# A minibinder on the sheet of dynein light chain Tctex-type 1

The target was dynein light chain Tctex-type 1 from Colpodellida, and the binder was a 67-residue miniprotein. Every structure and outcome here came from computational prediction, and none has been tested experimentally.

Target sequence: MTASFSSLKEPTNRIVKQTLDSVLGNVSYSPKEVQNWVDTVSQAILDKMQDLSDGFKYVVTATILQRSNAGFHLSTTCYWDYNHDGSVTFRWENKSMHAIVTVLGIAI

Starting design: MSEEEMIEFLKNMFQQAKENAEKGNSVAFQVAFTGGGEATFKFDPDDEEVEEELEEMLKALRKLLSS

Structure prediction before any mutation:
């Protein structure tokens, strides 16, 4: 049976959103904590993706940055869904920070 | 996805995070992947080790993708 990442996109979005809400939803940006937060988010998402399907190798990227008047300039310029591979990008924010997560799935 | 496409994506995300830090924005960037490899990047204006960490992470990722 050949798995395709496209079938995982909805549950991946849910996993990412729920993880970001859980880890970041009730905190304000802290330079002292941000490395712990980005590590917690990335590892939790990776673990949940492996539980969702073992048919892929995953790469999870997470960026957390403080909100400022200078604006936010982070764009994803590579989006691909072909063969059985795919990706999801989720943008999240609260009053003090932005978070951007990309999950890449590479079919085994 | 080709290995080179993934590497260029990760380099682009790293560079964007770095450029935000150079504007004075506080930013952290993490990559984690199957097999337990990970790299965390906190951008400090005086920290040159961030570039070496990127190259080490890319080497580990190339190994993962070729296995």
């Amino acid at each position: 049976m050949t798995a395709s990442f496209s079938s995982l996109k909805e549950p991946t979005n849910r996993i990412v959103k729920q993880t970001l809400d859980s880890v970041l939803g009730n905190v304000s940006y802290s330079p002292k904590e941000v490395q712990n937060w980005v590590d917690t988010v990335s590892q939790a998402i990776l673990d949940k993706m492996q539980d969702l399907s073992d048919g892929f190798k995953y790469v999870v990227t997470a960026t957390i940055l403080q909100r400022s008047n200078a604006g936010f300039h982070l764009s994803t310029t590579c989006y691909w869904d072909y063969n059985h591979d795919g990706s999801v990008t989720f943008r999240w924010e609260n009053k003090s920070m932005h978070a951007i997560v990309t999950v890449l799935g590479i079919a085994i | 996805m080709s290995e080179e496409e993934m590497i260029e994506f990760l380099k682009n995300m790293f560079q964007q995070a770095k450029e935000n830090a150079e504007k004075g924005n506080s930013v952290a960037f993490q990559v984690a992947f199957t097999g337990g490899g990970e790299a965390t990047f906190k951008f400090d204006p005086d920290d040159e080790e961030v570039e070496e960490e990127l190259e080490e992470m890319l080497k580990a990722l190339r190994k993962l993708l070729s296995s």

The binder's first strand extended the target's sheet, with Ala28, Gln30, Ala32 and Thr34 pairing backbone to backbone with target Ile64, Ala62, Val60 and Tyr58. On one face of this joint sheet, the binder's two strands met the target helix carrying Val34, Gln35, Val38, Asp39 and Ser42. On the other, the binder's first helix covered a largely hydrophobic surface including target Val59, Leu74, Thr76 and Leu104. The second helix ended beside target Lys57.

Each mutant was made from the best design so far, the incumbent, and compared with it.

## The binder's helices

The first mutant combined E49V and L64F, and computed binding went up. Binder position 49 made no steady contact with either side chain. At binder 64, leucine had reached only target Lys57, whereas phenylalanine also lay against Tyr58, Val59 and Ile106. The broader ring plausibly covered this hydrophobic patch better, although the edits were not tested separately. Both were carried forward.

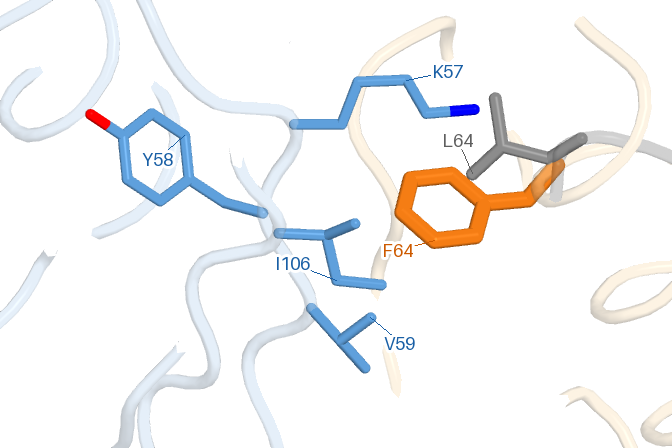
L64F beside target Lys57, Tyr58, Val59 and Ile106, with the old side chain gray, the new one orange and target residues blue. Dashes in these pictures mark polar contacts in a single prediction; some don't hold up in repeat predictions, and the text doesn't count them.

L10I, N20S and F64I together were predicted to be neutral. Binder position 10 remained peripheral, and Ser20 lost the asparagine's hydrogen bond to the target's His73 backbone. Ile64 gave up the ring's packing, but the binder's neighbouring Leu65 reached target Ile106, perhaps compensating. The incumbent stayed.

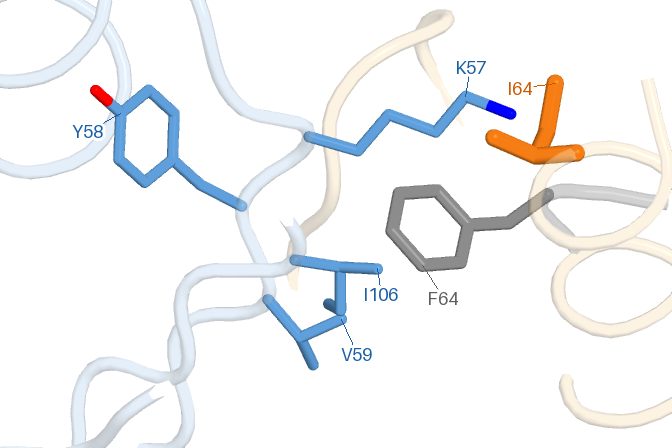
F64I with target Lys57, Tyr58, Val59 and Ile106.

With L10I, Q16E and A32S, predicted binding was unchanged. Binder Glu16 extended the glutamine's hydrogen bonding across target Ser75 and Thr76, Ser32 met target Leu46, and Ile10 only grazed the surface. New polar contacts must repay the cost of displacing water, which may be why they brought no net gain. None of these edits was kept.

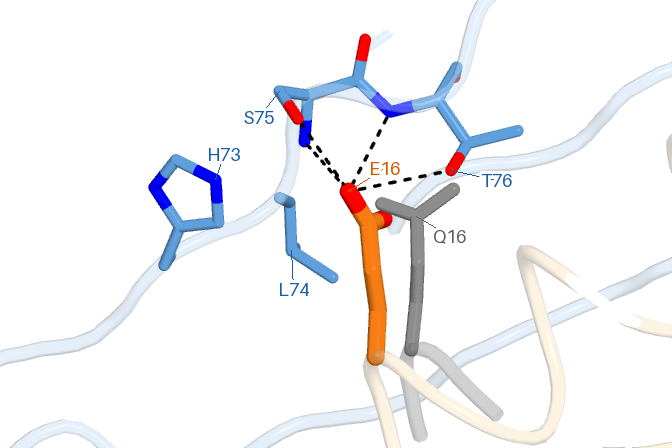
Q16E with target His73, Leu74, Ser75 and Thr76.

## The paired strand and the target helix

N25Y with A28Y gave a poorer predicted binder. Binder Tyr25 kept a hydrogen bond to target Ser68 and spread over Leu65, Gly71 and Phe72. Tyr28 touched target Val34 and Gln35, where alanine had nestled against Val34 and Val38. Between the edits, binder Ser26 lost its hydrogen bonds to target Tyr29 and Gln66, suggesting that the added bulk displaced the loop.

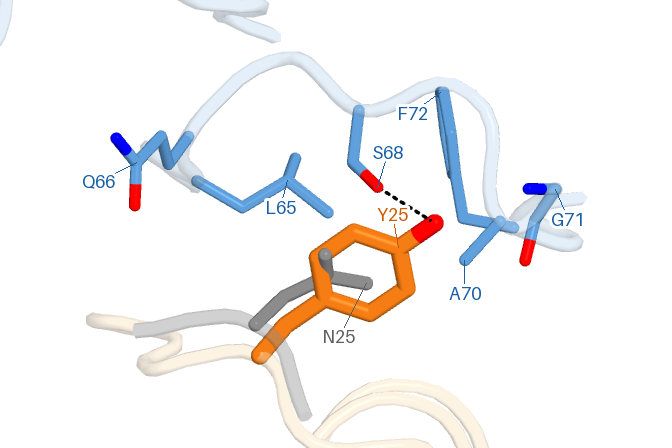
N25Y with target Leu65, Ser68, Gly71 and Phe72.

The combination of N20L, S26T and Q30G was predicted to be advantageous. Binder Leu20 lost the hydrogen bond to target His73 but stayed against Phe72, and Thr26 bonded to target Tyr29 through its backbone. Gly30 surrendered the glutamine's contacts with target Val38, Asp39 and Ser42 while keeping the strand pairing. Binder Ala32 now reached target Ser42 and Leu46, and Thr34 bonded to target Gln50, so removing a side chain may have let the strand settle closer to the helix. This mutant became the incumbent.

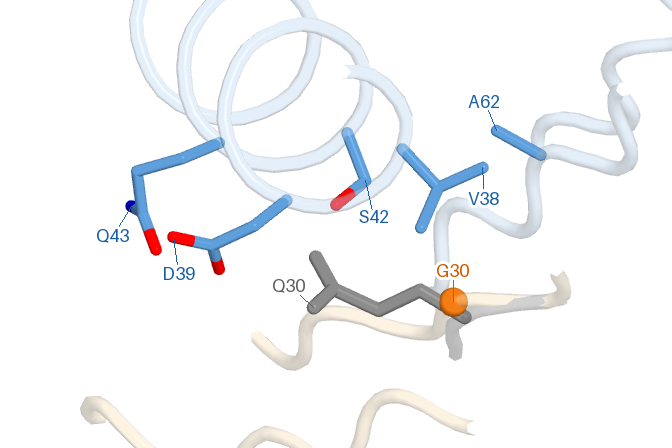
Q30G with target Val38, Asp39, Ser42 and Ala62.

Computed binding went down sharply with F9Y, F33V and T34V. Binder Tyr9 added a hydrogen bond to target Thr102 but left Thr61, while Val33 still touched target Val59. Val34, threonine's shape without its hydroxyl, met target Leu46 and Gln50 but lost the hydrogen bonds to Gln50 and Tyr58, including the backbone pairing. A frayed strand end was a likely contributor.

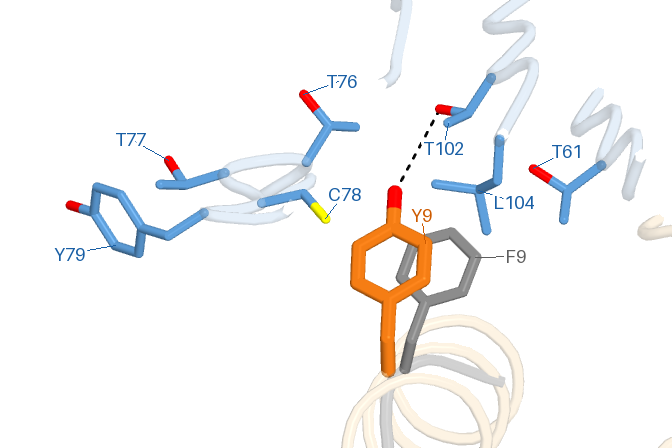
F9Y with target Thr61, Cys78, Thr102 and Leu104.

T26P and E38R came next, and predicted binding was improved. Binder Pro26 kept the backbone hydrogen bond to target Tyr29. Binder Glu38 had sat close to the like-charged target Asp39; arginine formed a salt bridge with it and a hydrogen bond to Gln43. Turning repulsion into attraction was the natural explanation, and both edits entered the incumbent.

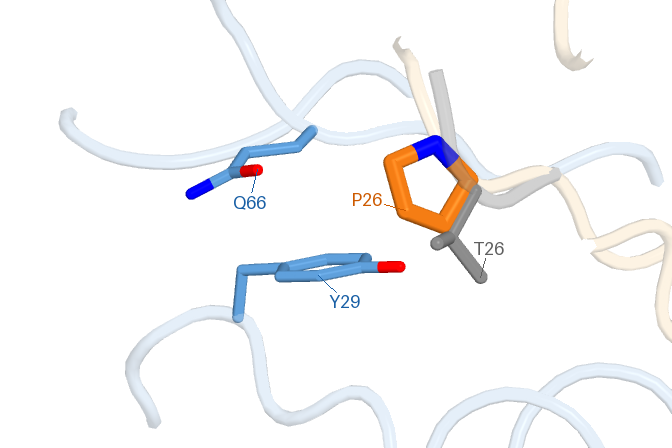
T26P with target Tyr29 and Gln66.

P26T with S67N was predicted to be tolerated, with no gain to displace the incumbent. Binder Thr26 held the same bond to target Tyr29 and added contact with Pro31, while position 67 only brushed target Lys57 either way. Since removing the proline had no apparent cost, Arg38 had probably supplied the preceding improvement.

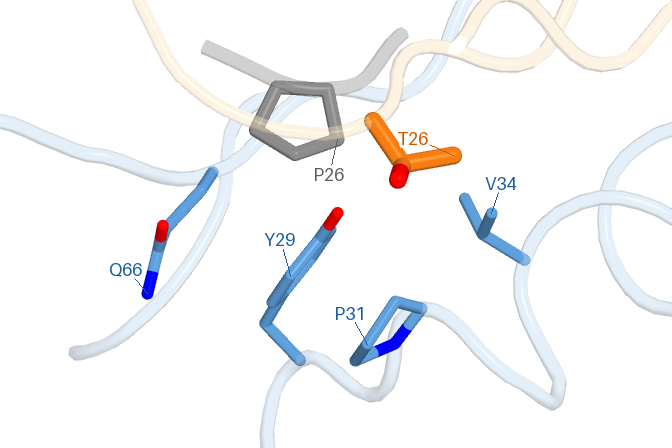
P26T with target Tyr29, Pro31, Val34 and Gln66.

Pairing A28Y with S67N was predicted to be deleterious. Binder Asn67 again hardly met the target. Tyr28 added contact with target Gln35 and a hydrogen bond to the Pro31 backbone, but binder Pro26 let go of target Tyr29, and the first helix lost contacts with target Thr76 and Trp80. Because S67N had appeared in a neutral mutant, the tyrosine was the likelier cause.

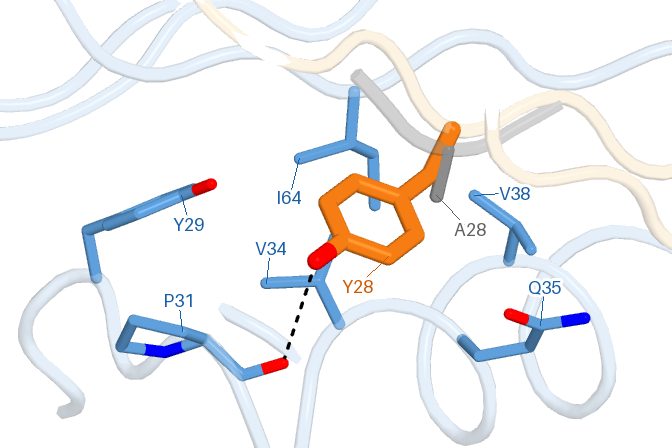
A28Y with target Pro31, Val34, Gln35 and Val38.

## The two faces of the joint sheet

M13H with G35D reduced predicted binding. Binder Met13 had rested on target Thr76, whereas the more polar, less flexible histidine only skimmed Thr61 and Thr102. Binder Asp35 found no steady partner, and the adjacent Thr34 lost its hydrogen bond to target Gln50. Either poorer packing or the loss of glycine's freedom in the loop could have been responsible.

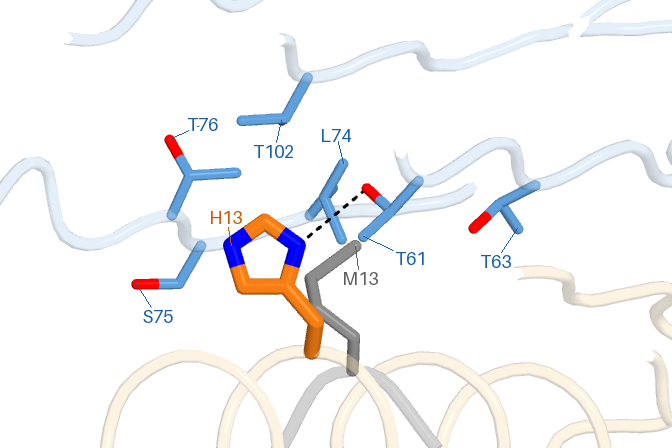
M13H with target Thr61, Thr76 and Thr102.

The mutant carrying A28Y and A32T was a poorer predicted binder. Binder Tyr28 again traded target Val38 for Gln35, and Thr32 lost the alanine's fit against target Ser42 and Leu46. Both kept their backbone pairing, but the flanking hydrogen bonds to target Tyr29 and Gln50 disappeared, as though larger side chains were propping the strand away from the helix.

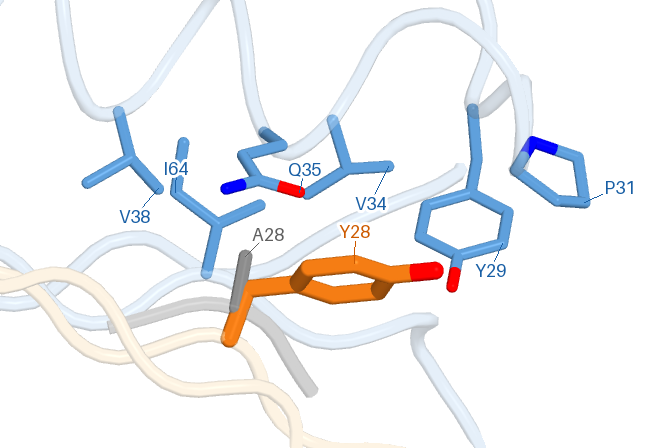
A28Y with target Tyr29, Val34, Gln35, Val38 and Ile64.

Together, M13H, N25Y and P26T were predicted to be severely damaging. Binder His13 again failed to replace the methionine's packing on target Thr76. Tyr25 engaged target Leu65, Ser68, Gly71 and Phe72, much more than asparagine had, but Thr26 lacked the bond to target Tyr29. Threonine had been tolerated there before, which pointed to the other edits or to the combination.

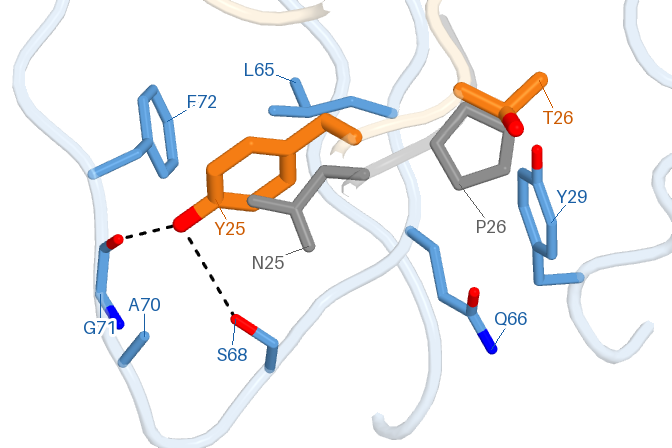
N25Y and P26T with target Tyr29, Leu65, Ser68, Gly71 and Phe72.

## The far end of the paired strand

For V27Y, T34I and F64M, predicted binding was greatly reduced. Binder Tyr27 reached beyond target Leu65 to Thr63 and Leu74. Ile34, like valine earlier, exchanged the hydrogen bonds to target Tyr58 and Gln50 for packing against Leu46 and Gln50. Met64 retained only target Lys57. The contacts around target Tyr58 had thus thinned from both sides, a plausible source of the drop.

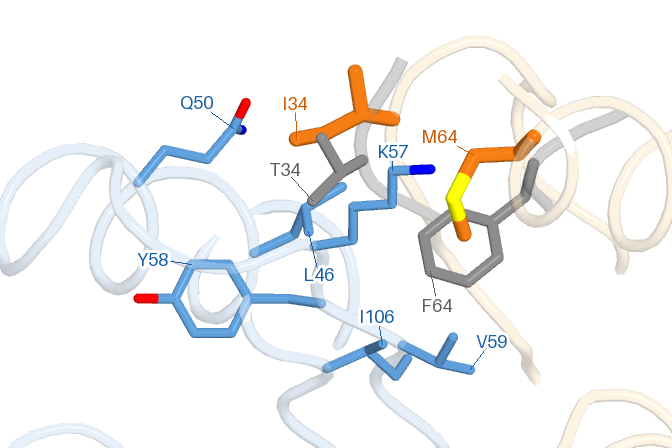
T34I and F64M with target Leu46, Gln50, Lys57, Tyr58, Val59 and Ile106.

Computed binding went down with T34H and K42H. Binder His34 preserved the strand pairing and a bond to target Gln50, but not the threonine's additional bond to the Tyr58 backbone. Binder Lys42 had stretched along target Val34 and Gln35 to hydrogen-bond the Pro31 backbone; the shorter histidine made only glancing contact.

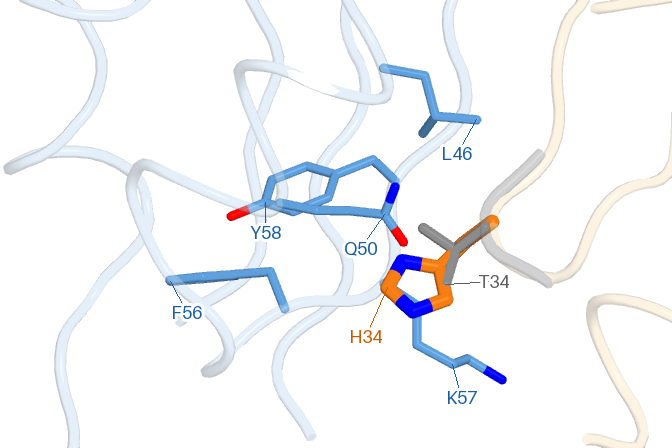
T34H with target Gln50, Lys57 and Tyr58.

E8K with G35R was predicted to be deleterious. Binder position 8 had no steady contact before or after, and Arg35 merely grazed target Gln43, where glycine had brushed Gln50. As with aspartate at 35, binder Thr34 lost its bond to target Gln50. This suggested that glycine helped shape the loop, though an effect of the added positive charge could not be excluded.

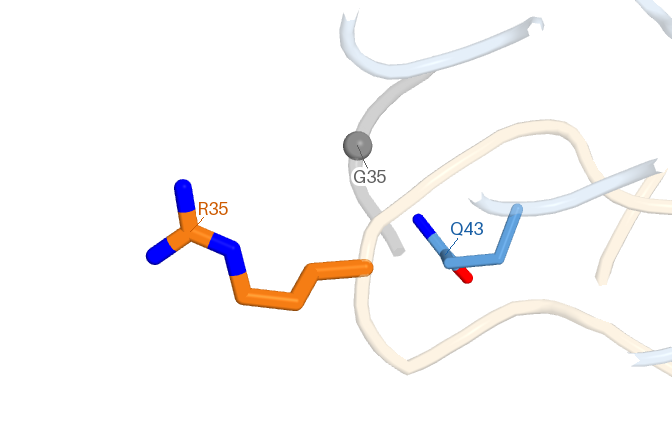
G35R near target Gln43, with the old binder laid onto the new pose.

The mutant with T34S, K42S and F64L was a much poorer predicted binder. Binder Ser34 kept the bonds to target Tyr58 but lost Gln50. Ser42 was too short to reproduce the lysine's contacts along the target helix, and Leu64 no longer held the target steadily. With several sites weakened at once, no single edit could be blamed.

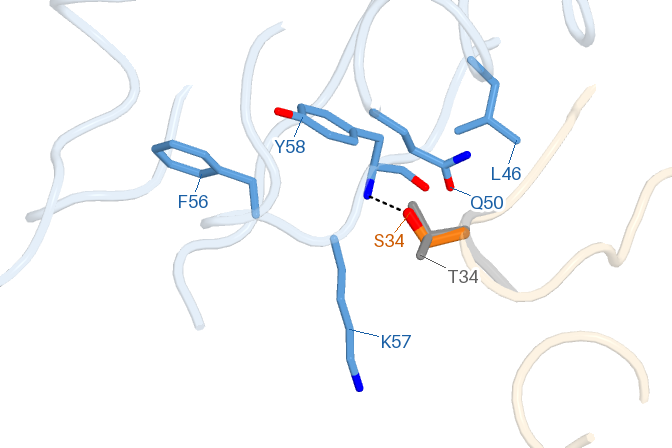
T34S with target Gln50, Lys57 and Tyr58.

## Side chains within the interface

Predicted binding was reduced by N25H, A28M and G30M. Binder His25 gained a hydrogen bond to target Ser68, Met28 added contact with target Gln35, and Met30 lay against target Val38 and Asp39. However, binder Ala32 lost target Ser42 and Leu46, the contacts it had gained when Gly30 arrived. This again suggested that a side chain at 30 held the strand off the helix.

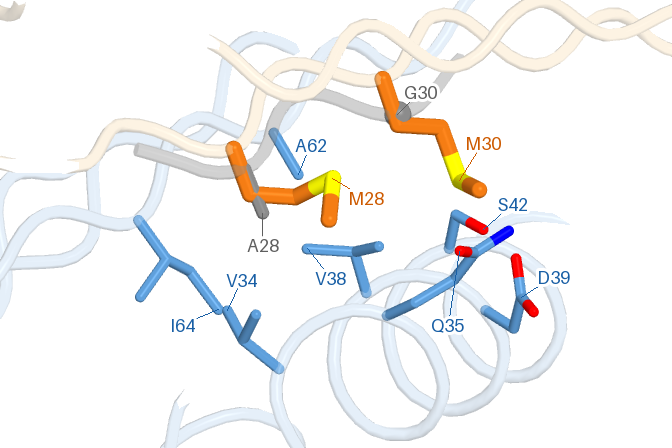
A28M and G30M with target Val34, Gln35, Val38, Asp39 and Ser42.

F9L with V27K was predicted to be strongly deleterious. Binder Leu9 kept target Leu104 and reached Cys78, but lost the phenylalanine's contacts with Thr61 and Thr102. Lys27 brought a charge to where valine had rested on target Leu65, and made little contact. Binder Phe64 also slipped off target Tyr58 and Val59, so the hydrophobic face appeared to have loosened widely.

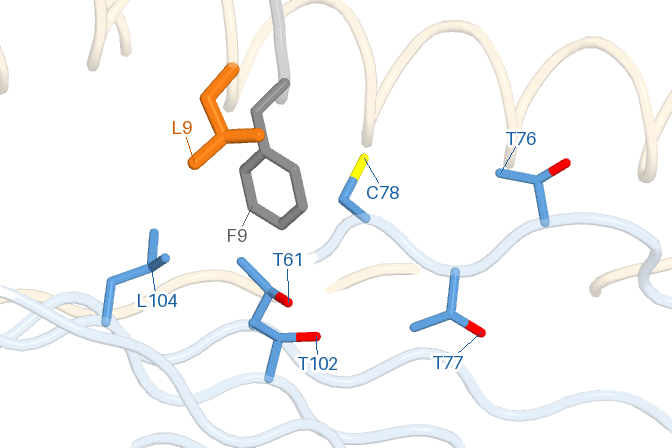
F9L with target Thr61, Cys78, Thr102 and Leu104.

L20V and V31F gave a poorer predicted binder. Binder Val20 still touched target Phe72, and Phe31 still touched target Thr61, so these contacts did not explain the result. Nearby, binder Phe29 lost target Thr61 and Ala28 lost target Val38, perhaps because the new ring crowded the strand.

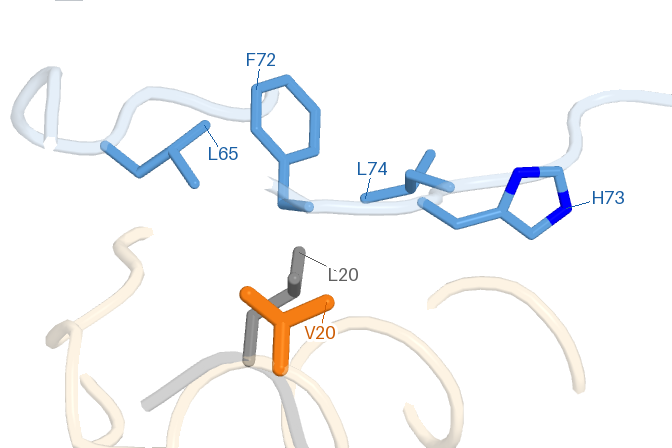
L20V with target Leu65, Phe72, His73 and Leu74.

## What this target wants from a binder

The best design was the seventh mutant, which differed from the start by N20L, S26P, Q30G, E38R, E49V and L64F. It was a far better predicted binder than the starting design, and its interface was modelled with confidence.

Final design: MSEEEMIEFLKNMFQQAKELAEKGNPVAFGVAFTGGGRATFKFDPDDEVVEEELEEMLKALRKFLSS

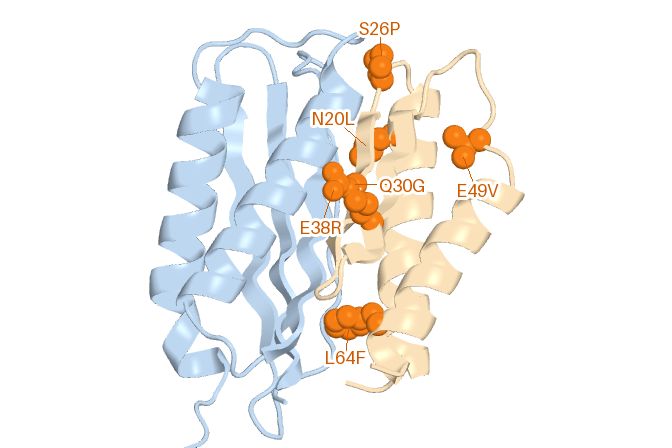
The final complex, with the target pale blue, the binder pale orange and side chains that differ from the start as orange spheres.

The predictions favored a binder strand paired along target Tyr58 to Ile64, with small residues facing the target helix: Ala28, Gly30 and Ala32, although serine at 32 was tolerated in an earlier background. They favored ending that strand with Thr34, which bonded to both target Tyr58 and Gln50, followed by Gly35. On the binder's second strand, they favored Arg38 opposite target Asp39 and the long Lys42 reaching target Pro31.

On the other face, the predictions favored hydrophobic binder residues: Phe9 over target Thr61, Thr102 and Leu104, Met13 on Thr76, Leu20 on Phe72, and valines 27 and 31 on Leu65 and Thr61. Binder Phe64 covered the patch from target Lys57 to Val59 and Ile106, though isoleucine was tolerated in one combination. Binder positions 10, 16, 26 and 67 accepted some variation.

The features to avoid were bulk at binder positions 25, 28 and 30, a negative charge facing target Asp39, replacements for Thr34 or Gly35, and polar or charged residues at 9, 13 and 27. All mutants carried several edits, so these preferences remain inferences. Extra contacts at an edited residue often failed to improve predicted binding when neighbouring residues lost theirs.